Interviewer: The target is a DUF5050 domain-containing protein from Flavobacteriaceae, possibly just one domain of it: MAISDIQEKGSFYYLYDEKGKKISSISNSYGELMGFSSEFFVLQKGSFYYTFDEDSKKINSISTSYGDFKNVSGNSFNLLKGSFIYTFDSNCKKISSRPAR

The starting antibody Fv is: VH: QVQLQQSGGGLVQPGGSMKIFCAASGFSFKDFPGDWVRQSPEKGLEWVAEIMNFNKDIETYYAESVKGRFTITRDDSKSRMSLQMNSLRAEDTGIYYCSGKYGRTSYWGQGTTVTVSS VL: DIQLTQTPLSLPVSLGDQASISCRSSQSLLLVNGNNYLHWYLQKPGQSPKLLIYKASNRASGVPDRFSGSGSGTDFTLKISSVEAEDLGVYFCSQNKGTLTFGGGTKLEIK

Predicted structure:
């Protein structure tokens, strides 16, 4: 099932598909929601970004020292560090980089 | 009814070892990260370590000042976490709190005093 | 590390006074999701810290409405509209946008 929306209710994030059916949930104690796509979402807790699949299972993590969170796009996410935007896949493997301007 | 009850602690010589414990009642650690935070007059409140459960994959994180000397562990069947402290130094002296977040509040244990002195 | 600076260090009050405590962060605590990752705790004498305000402005469970938090980015304020005896103690701000750090504390005490 693809993630269409994530809603924070009480102590949990709830993931929904496009028909409004709940796919999974995860305690919001695992971090702040930074963004999501149809296949994964990102939480930040302390010095790490954590990626999770649509079943709320952790895929991987990366240190926030690699940049400030910018956005999720497709099956990747972007961090801003200095004058560059770095793109990572959902396994937190760097795909590319480009100038921020 | 949610409580974190701590045990252990006391006086230890520099270079010594100690283990302190935190037991939860009214909730289960399996759903929540657990933290140790210490307090001293010199440094105030200072994060020490965190332990997270990712669907039975356990991950641990340490402050740089304790990395390699301290080991945080958990036993979710007993709703307990522990902090093993080795190669203790005078600057590790303080009150150690376990903590966790549940719902729209955080819970802290009552504190365990660790004194590292000759 | 992100440093938190609290002012004042000591705040003497009479019961019934309004109190205001400031926390300044060395870096912005505003996340891309719109939340400020700044919290407030009260530590009463001989007790552990207890959460009062999370994400800058939200009262934790069981916290009276005389407590309010405000601010964004680097500057945050905790207000107590009418101080009661049970409010005395040391107030700490904390952040977890980076490694968890705490402010140095503000002691709220009777004049």

Where is the site?

Designer: It spans a short helix around Tyr30, strands bearing Glu32, Lys45 and Tyr50, and neighboring loops. Binder residues carry H: or L: for heavy or light chain, target residues have no prefix, and numbering is sequential along each chain. All structures and binding outcomes here are computed, not measured.

Interviewer: What does H:F54I do?

Designer: H:Phe54, in CDR-H2, rests against Tyr30, Tyr50, Phe52 and Lys58. Isoleucine is predicted to destabilize the complex. No reliable pose emerges, but a branched chain probably fits these aromatic neighbors less well than a ring.

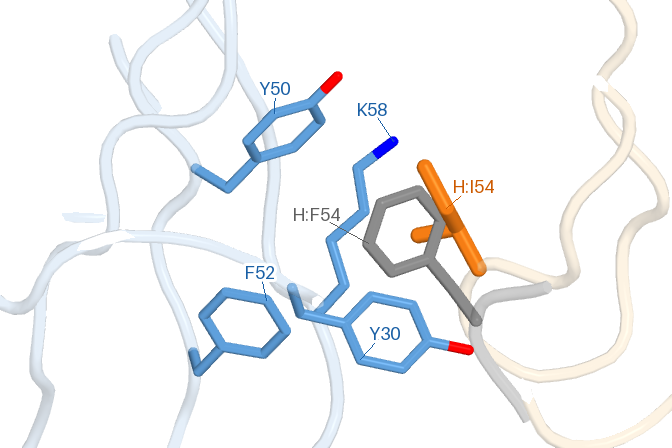
H:F54I beside Tyr30, Tyr50, Phe52 and Lys58, with the old side chain gray, the new one orange and target residues blue. Throughout, dashed lines are the polar contacts of just the one model drawn; the text counts only contacts that most of the models share.

Interviewer: And H:F54Y + L:N33V + L:N35I?

Designer: Besides H:Phe54, this replaces two CDR-L1 asparagines that hydrogen-bond to Glu32, with L:Asn33 also bonding to the Leu33 backbone. The mutant is predicted to destabilize the complex. Its placement is uncertain. Valine and isoleucine cannot make those side-chain bonds, a plausible cause, though no change is isolated.

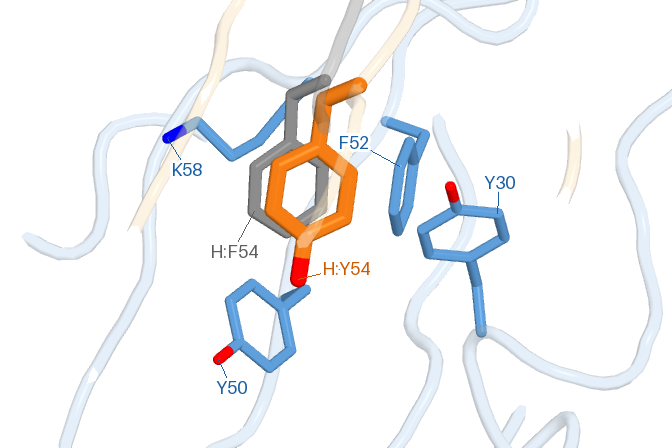
H:F54Y with target Tyr30, Tyr50, Phe52 and Lys58.

Interviewer: What about H:P33R?

Designer: H:Pro33, in CDR-H1, nestles against Ser29, Tyr30 and Lys45. With arginine, a less stable complex is predicted. The geometry is unresolved, but a long, positive side chain may be crowded and repelled by Lys45.

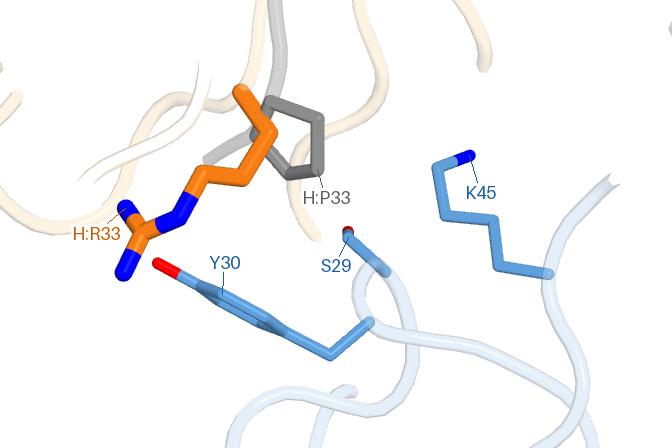
H:P33R with target Ser29, Tyr30 and Lys45.

Interviewer: How does H:P33V + H:F54R fare?

Designer: Both original residues lean on Tyr30. Replacing them is predicted to destabilize the complex. Without a dependable pose I can only infer that losing the ring, or putting positive charge near Lys58, adds to any cost of losing proline.

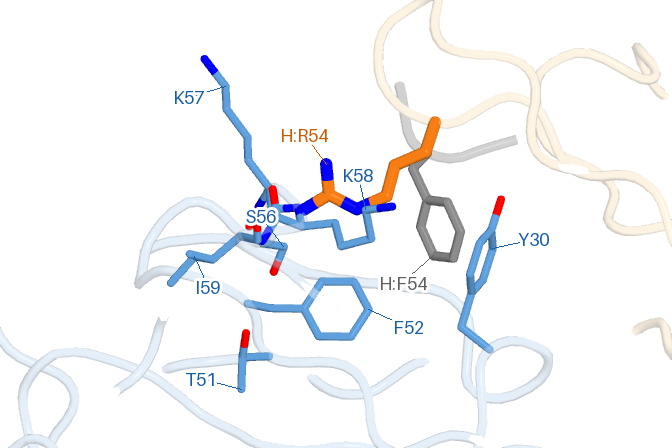
H:F54R with target residues including Tyr30, Phe52, Lys57 and Lys58.

Interviewer: What happens with L:L31M + L:G98A?

Designer: L:Leu31 lies against Glu32 and Met34, while L:Gly98, in CDR-L3, grazes Gly46 and Ser47. The prediction is destabilization. No clear pose results. Methionine may pack more loosely, or alanine may restrict the loop.

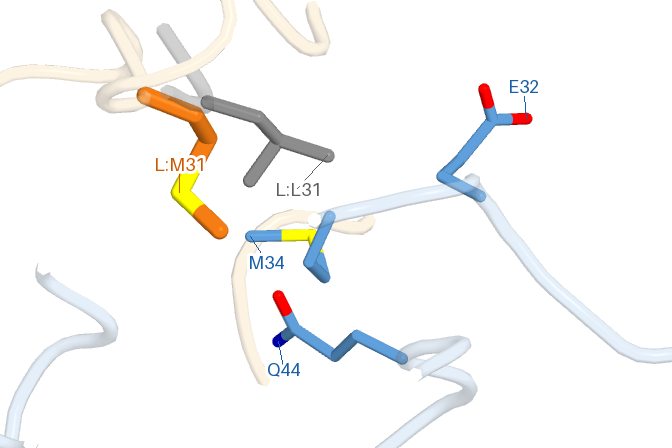
L:L31M with target Glu32, Met34 and Gln44.

Interviewer: And L:K97Y?

Designer: L:Lys97 hydrogen-bonds to Gln44 through its backbone. Tyrosine is predicted to destabilize the complex. The pose is uncertain, and the old contact offers no explanation, since tyrosine could in principle make the same backbone bond.

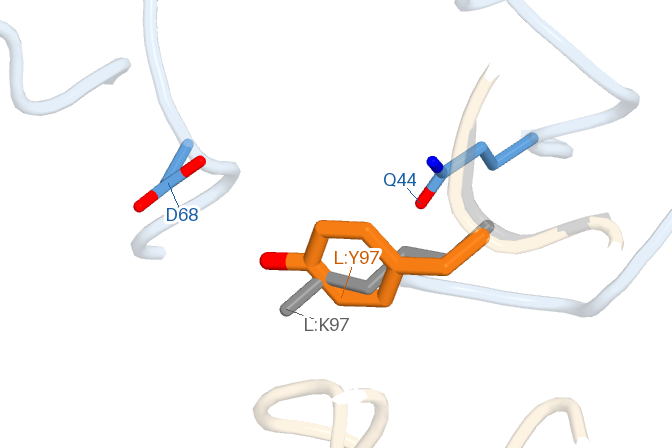
L:K97Y with target Gln44 and Asp68.

Interviewer: What about H:N53R + H:T105N?

Designer: H:Asn53 makes a backbone hydrogen bond to Tyr30, and H:Thr105, in CDR-H3, has no consistent target contact. This pair is predicted to stabilize the complex, so the mutant becomes the parent. Arginine keeps the bond and H:Asn105 gains no steady partner, leaving the improvement unexplained.

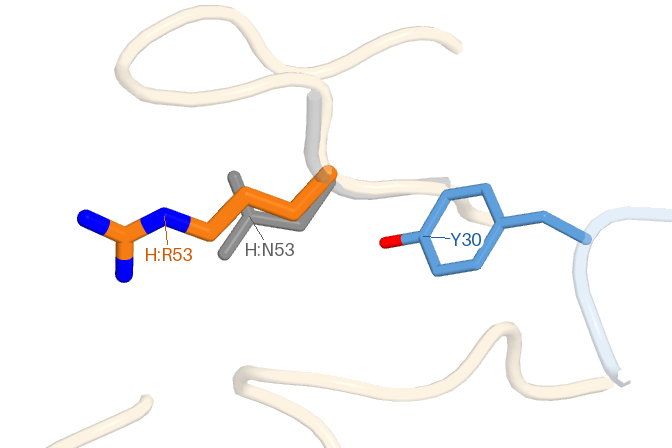
H:N53R with target Tyr30.

Interviewer: How does H:R53V + H:F54R + L:N35Y compare?

Designer: H:Arg53 bonds to Tyr30, H:Phe54 sits among the aromatics, and L:Asn35 bonds to Glu32. Strong destabilization is predicted. There is no trustworthy pose, and disturbing both the aromatic patch and the Glu32 contacts may be too much at once.

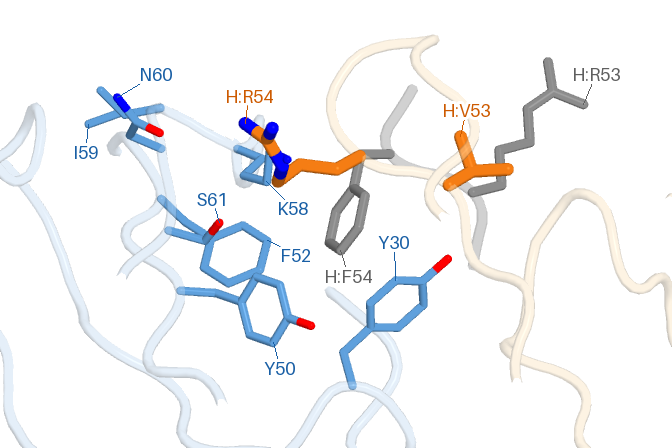
H:R53V + H:F54R with target residues including Tyr30, Tyr50, Phe52 and Lys58.

Interviewer: And H:F54L alone?

Designer: The parent's phenylalanine still touches Tyr30, Tyr50, Phe52 and Lys58. Leucine is predicted to destabilize the complex. As with isoleucine, the pose is unsettled, suggesting that hydrophobicity alone cannot replace a flat ring.

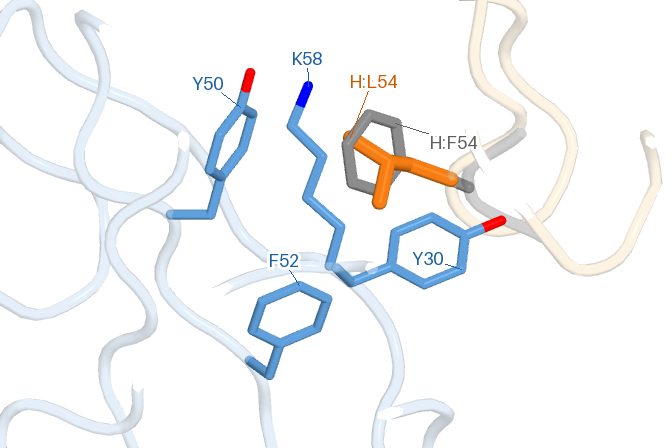
H:F54L with target Tyr30, Tyr50, Phe52 and Lys58.

Interviewer: What does H:F54Y + H:G103N + L:N96L do?

Designer: Alongside that same phenylalanine, it replaces H:Gly103, which here brushes Ser11 and Asn28, and L:Asn96, which shares a backbone-to-backbone bond with Gly46. Predicted stability is about the same, so the parent stays. Tyrosine keeps the ring's partners, H:Asn103 bonds to Ser11 through its backbone, and leucine retains the Gly46 bond. Elsewhere, H:Asn55 meets Lys57 and L:Val32 meets Met34, while H:Met52 leaves Tyr50. Tyrosine seems tolerable, which points to the asparagine replacements as the trouble in the earlier H:F54Y mutant.

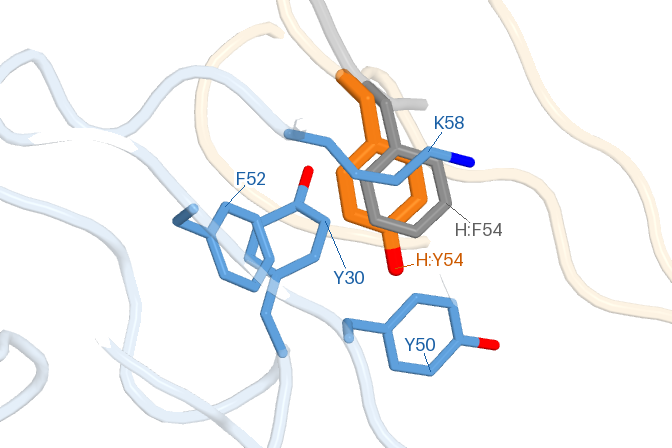
H:F54Y with target Tyr30, Tyr50, Phe52 and Lys58.

Interviewer: What about H:D31K?

Designer: H:Asp31, in CDR-H1, only skims Ser27 and Tyr30. Lysine is predicted to stabilize the complex and is carried into the new parent. It merely grazes Tyr30. The same shifts at H:Asn55, L:Val32 and H:Met52 appear, but they brought the previous mutant no net gain, so the cause is unclear.

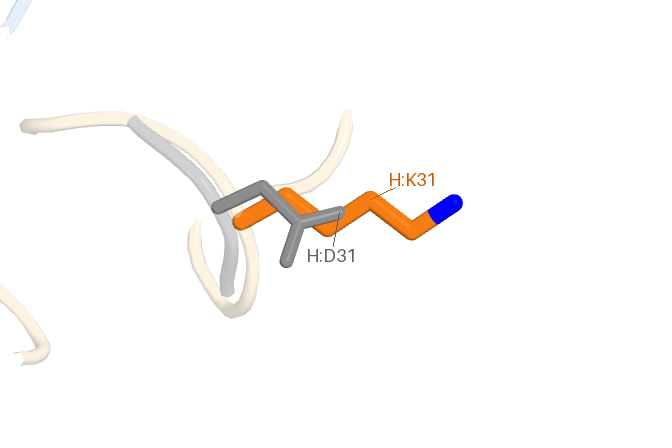
H:D31K, with no target residue near enough to be drawn.

Interviewer: And H:G103V + L:N33Y + L:Y37K?

Designer: In this parent, H:Gly103 makes a backbone bond to Ser11, L:Asn33 bonds to Glu32 and Leu33, and L:Tyr37 rests on Glu32. The mutant is predicted to destabilize the complex greatly. No pose is convincing. Valine may strain CDR-H3, and the other changes may disrupt the fit around Glu32.

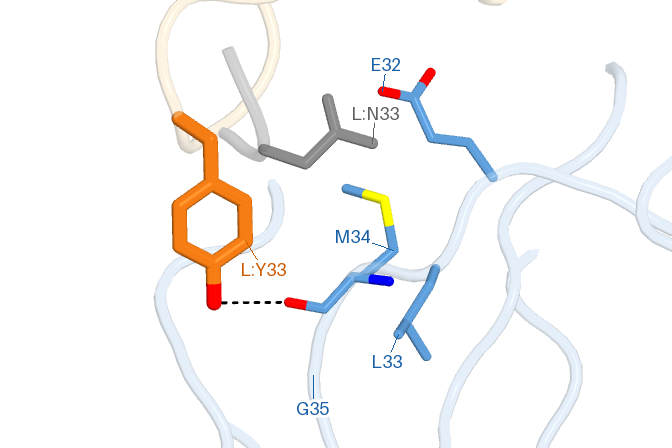
L:N33Y with target Glu32, Leu33, Met34 and Gly35.

Interviewer: What does H:G103Y do by itself?

Designer: It replaces that glycine bonded to Ser11. A large loss of stability is predicted. The binder has no well-defined placement. Since asparagine was tolerated in combination, glycine seems dispensable, but a bulky ring may not fit.

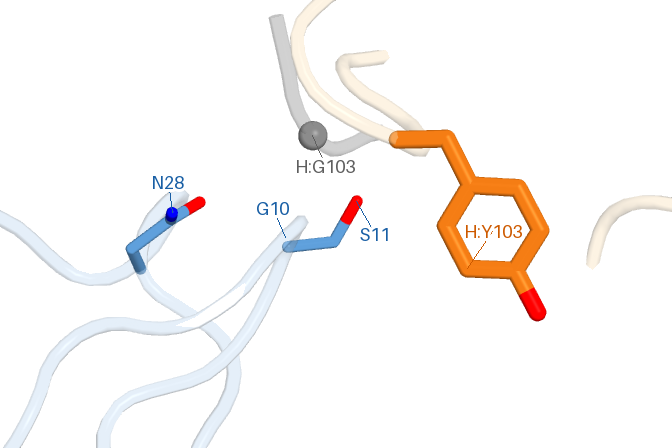
H:G103Y with target Gly10, Ser11 and Asn28.

Interviewer: How about H:N55D + H:K101Q + L:Y37M?

Designer: H:Asn55 lies against Lys57, H:Lys101 just reaches Ser29, and L:Tyr37 rests on Glu32. Together the changes are predicted to stabilize the complex greatly, making this the parent. Aspartate stays against Lys57, glutamine settles onto Ser29, and methionine keeps the Glu32 contact, although the backbone bonds from L:Asn96 to Gly46 and L:Thr99 to Ser47 disappear. Shedding positive charge and adding negative may suit this lysine-rich site, but no single change can be credited.

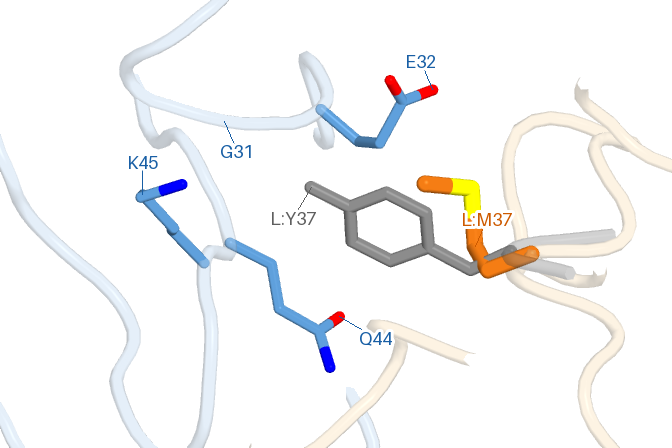
L:Y37M with target Gly31, Glu32, Gln44 and Lys45.

Interviewer: And H:K30R + L:T99P?

Designer: H:Lys30 is in faint contact with Tyr30, and L:Thr99 still hydrogen-bonds to Ser47. The mutant is predicted to leave stability essentially unchanged, and the parent stays. Arginine remains peripheral, proline trades the bond for packing on Gly46, and L:Asn33 loses contact with Met34. These small differences may balance.

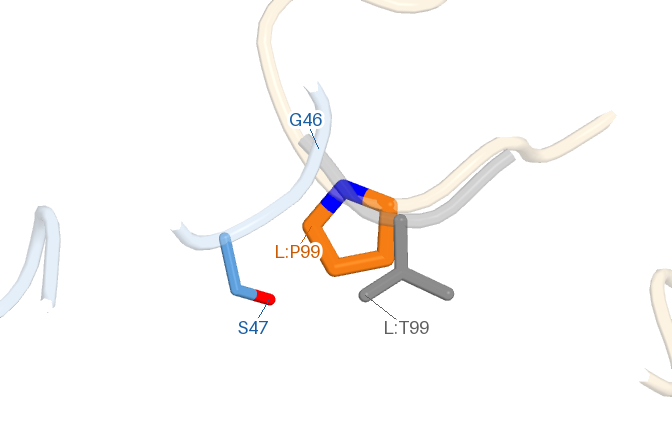
L:T99P with target Gly46 and Ser47.

Interviewer: What about L:T99P alone?

Designer: It replaces the same threonine bonded to Ser47. Again the predicted effect is neutral, so it is not kept. Proline only brushes Gly46 and Ser47, and L:Asn33 again leaves Met34. The threonine's bond apparently contributes little.

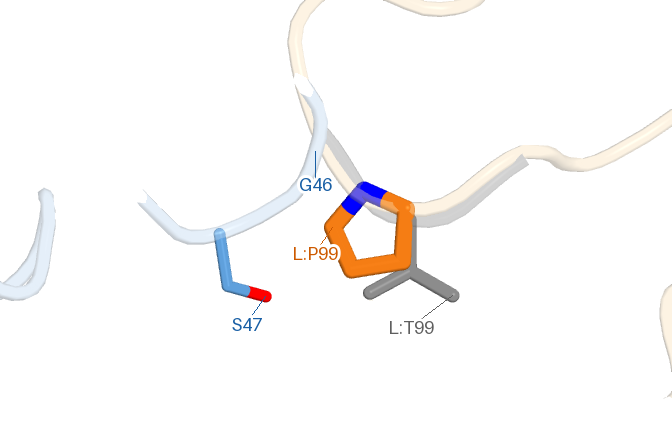
L:T99P with target Gly46 and Ser47.

Interviewer: Which design comes out best?

Designer: The parent carrying H:D31K + H:N53R + H:N55D + H:K101Q + H:T105N + L:Y37M. It is predicted to form a far more stable complex than the starting antibody, with moderate confidence in the interface. Its sequence is: VH: QVQLQQSGGGLVQPGGSMKIFCAASGFSFKKFPGDWVRQSPEKGLEWVAEIMRFDKDIETYYAESVKGRFTITRDDSKSRMSLQMNSLRAEDTGIYYCSGQYGRNSYWGQGTTVTVSS VL: DIQLTQTPLSLPVSLGDQASISCRSSQSLLLVNGNNMLHWYLQKPGQSPKLLIYKASNRASGVPDRFSGSGSGTDFTLKISSVEAEDLGVYFCSQNKGTLTFGGGTKLEIK

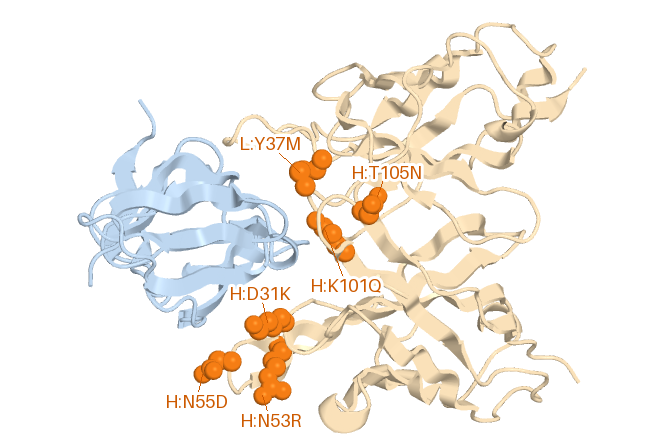
The whole final complex, with the target pale blue, the binder pale orange and side chains that differ from the start as orange spheres.

Interviewer: So what does this target want from a binder?

Designer: The predictions favor an aromatic ring at H:54 against Tyr30, Tyr50, Phe52 and Lys58, with compact H:Pro33 beside Ser29 and Lys45. They favor charge matching: H:Glu50 with Lys45, H:Glu59 with Lys58 and L:Lys55 with Glu32, although these salt bridges are never varied. Around Glu32, they favor the small polar side chains of L:Asn33 and L:Asn35, and possibly L:Leu31, on evidence from combined changes only.

H:Asp55, H:Gln101 and L:Met37 are favored as a group, as are H:Arg53 and H:Asn105, while H:Lys31 helps alone for unclear reasons. L:Thr99 has room for change. The predictions argue against aliphatic side chains or arginine at H:54, arginine at H:33, and tyrosine at H:103 or L:97.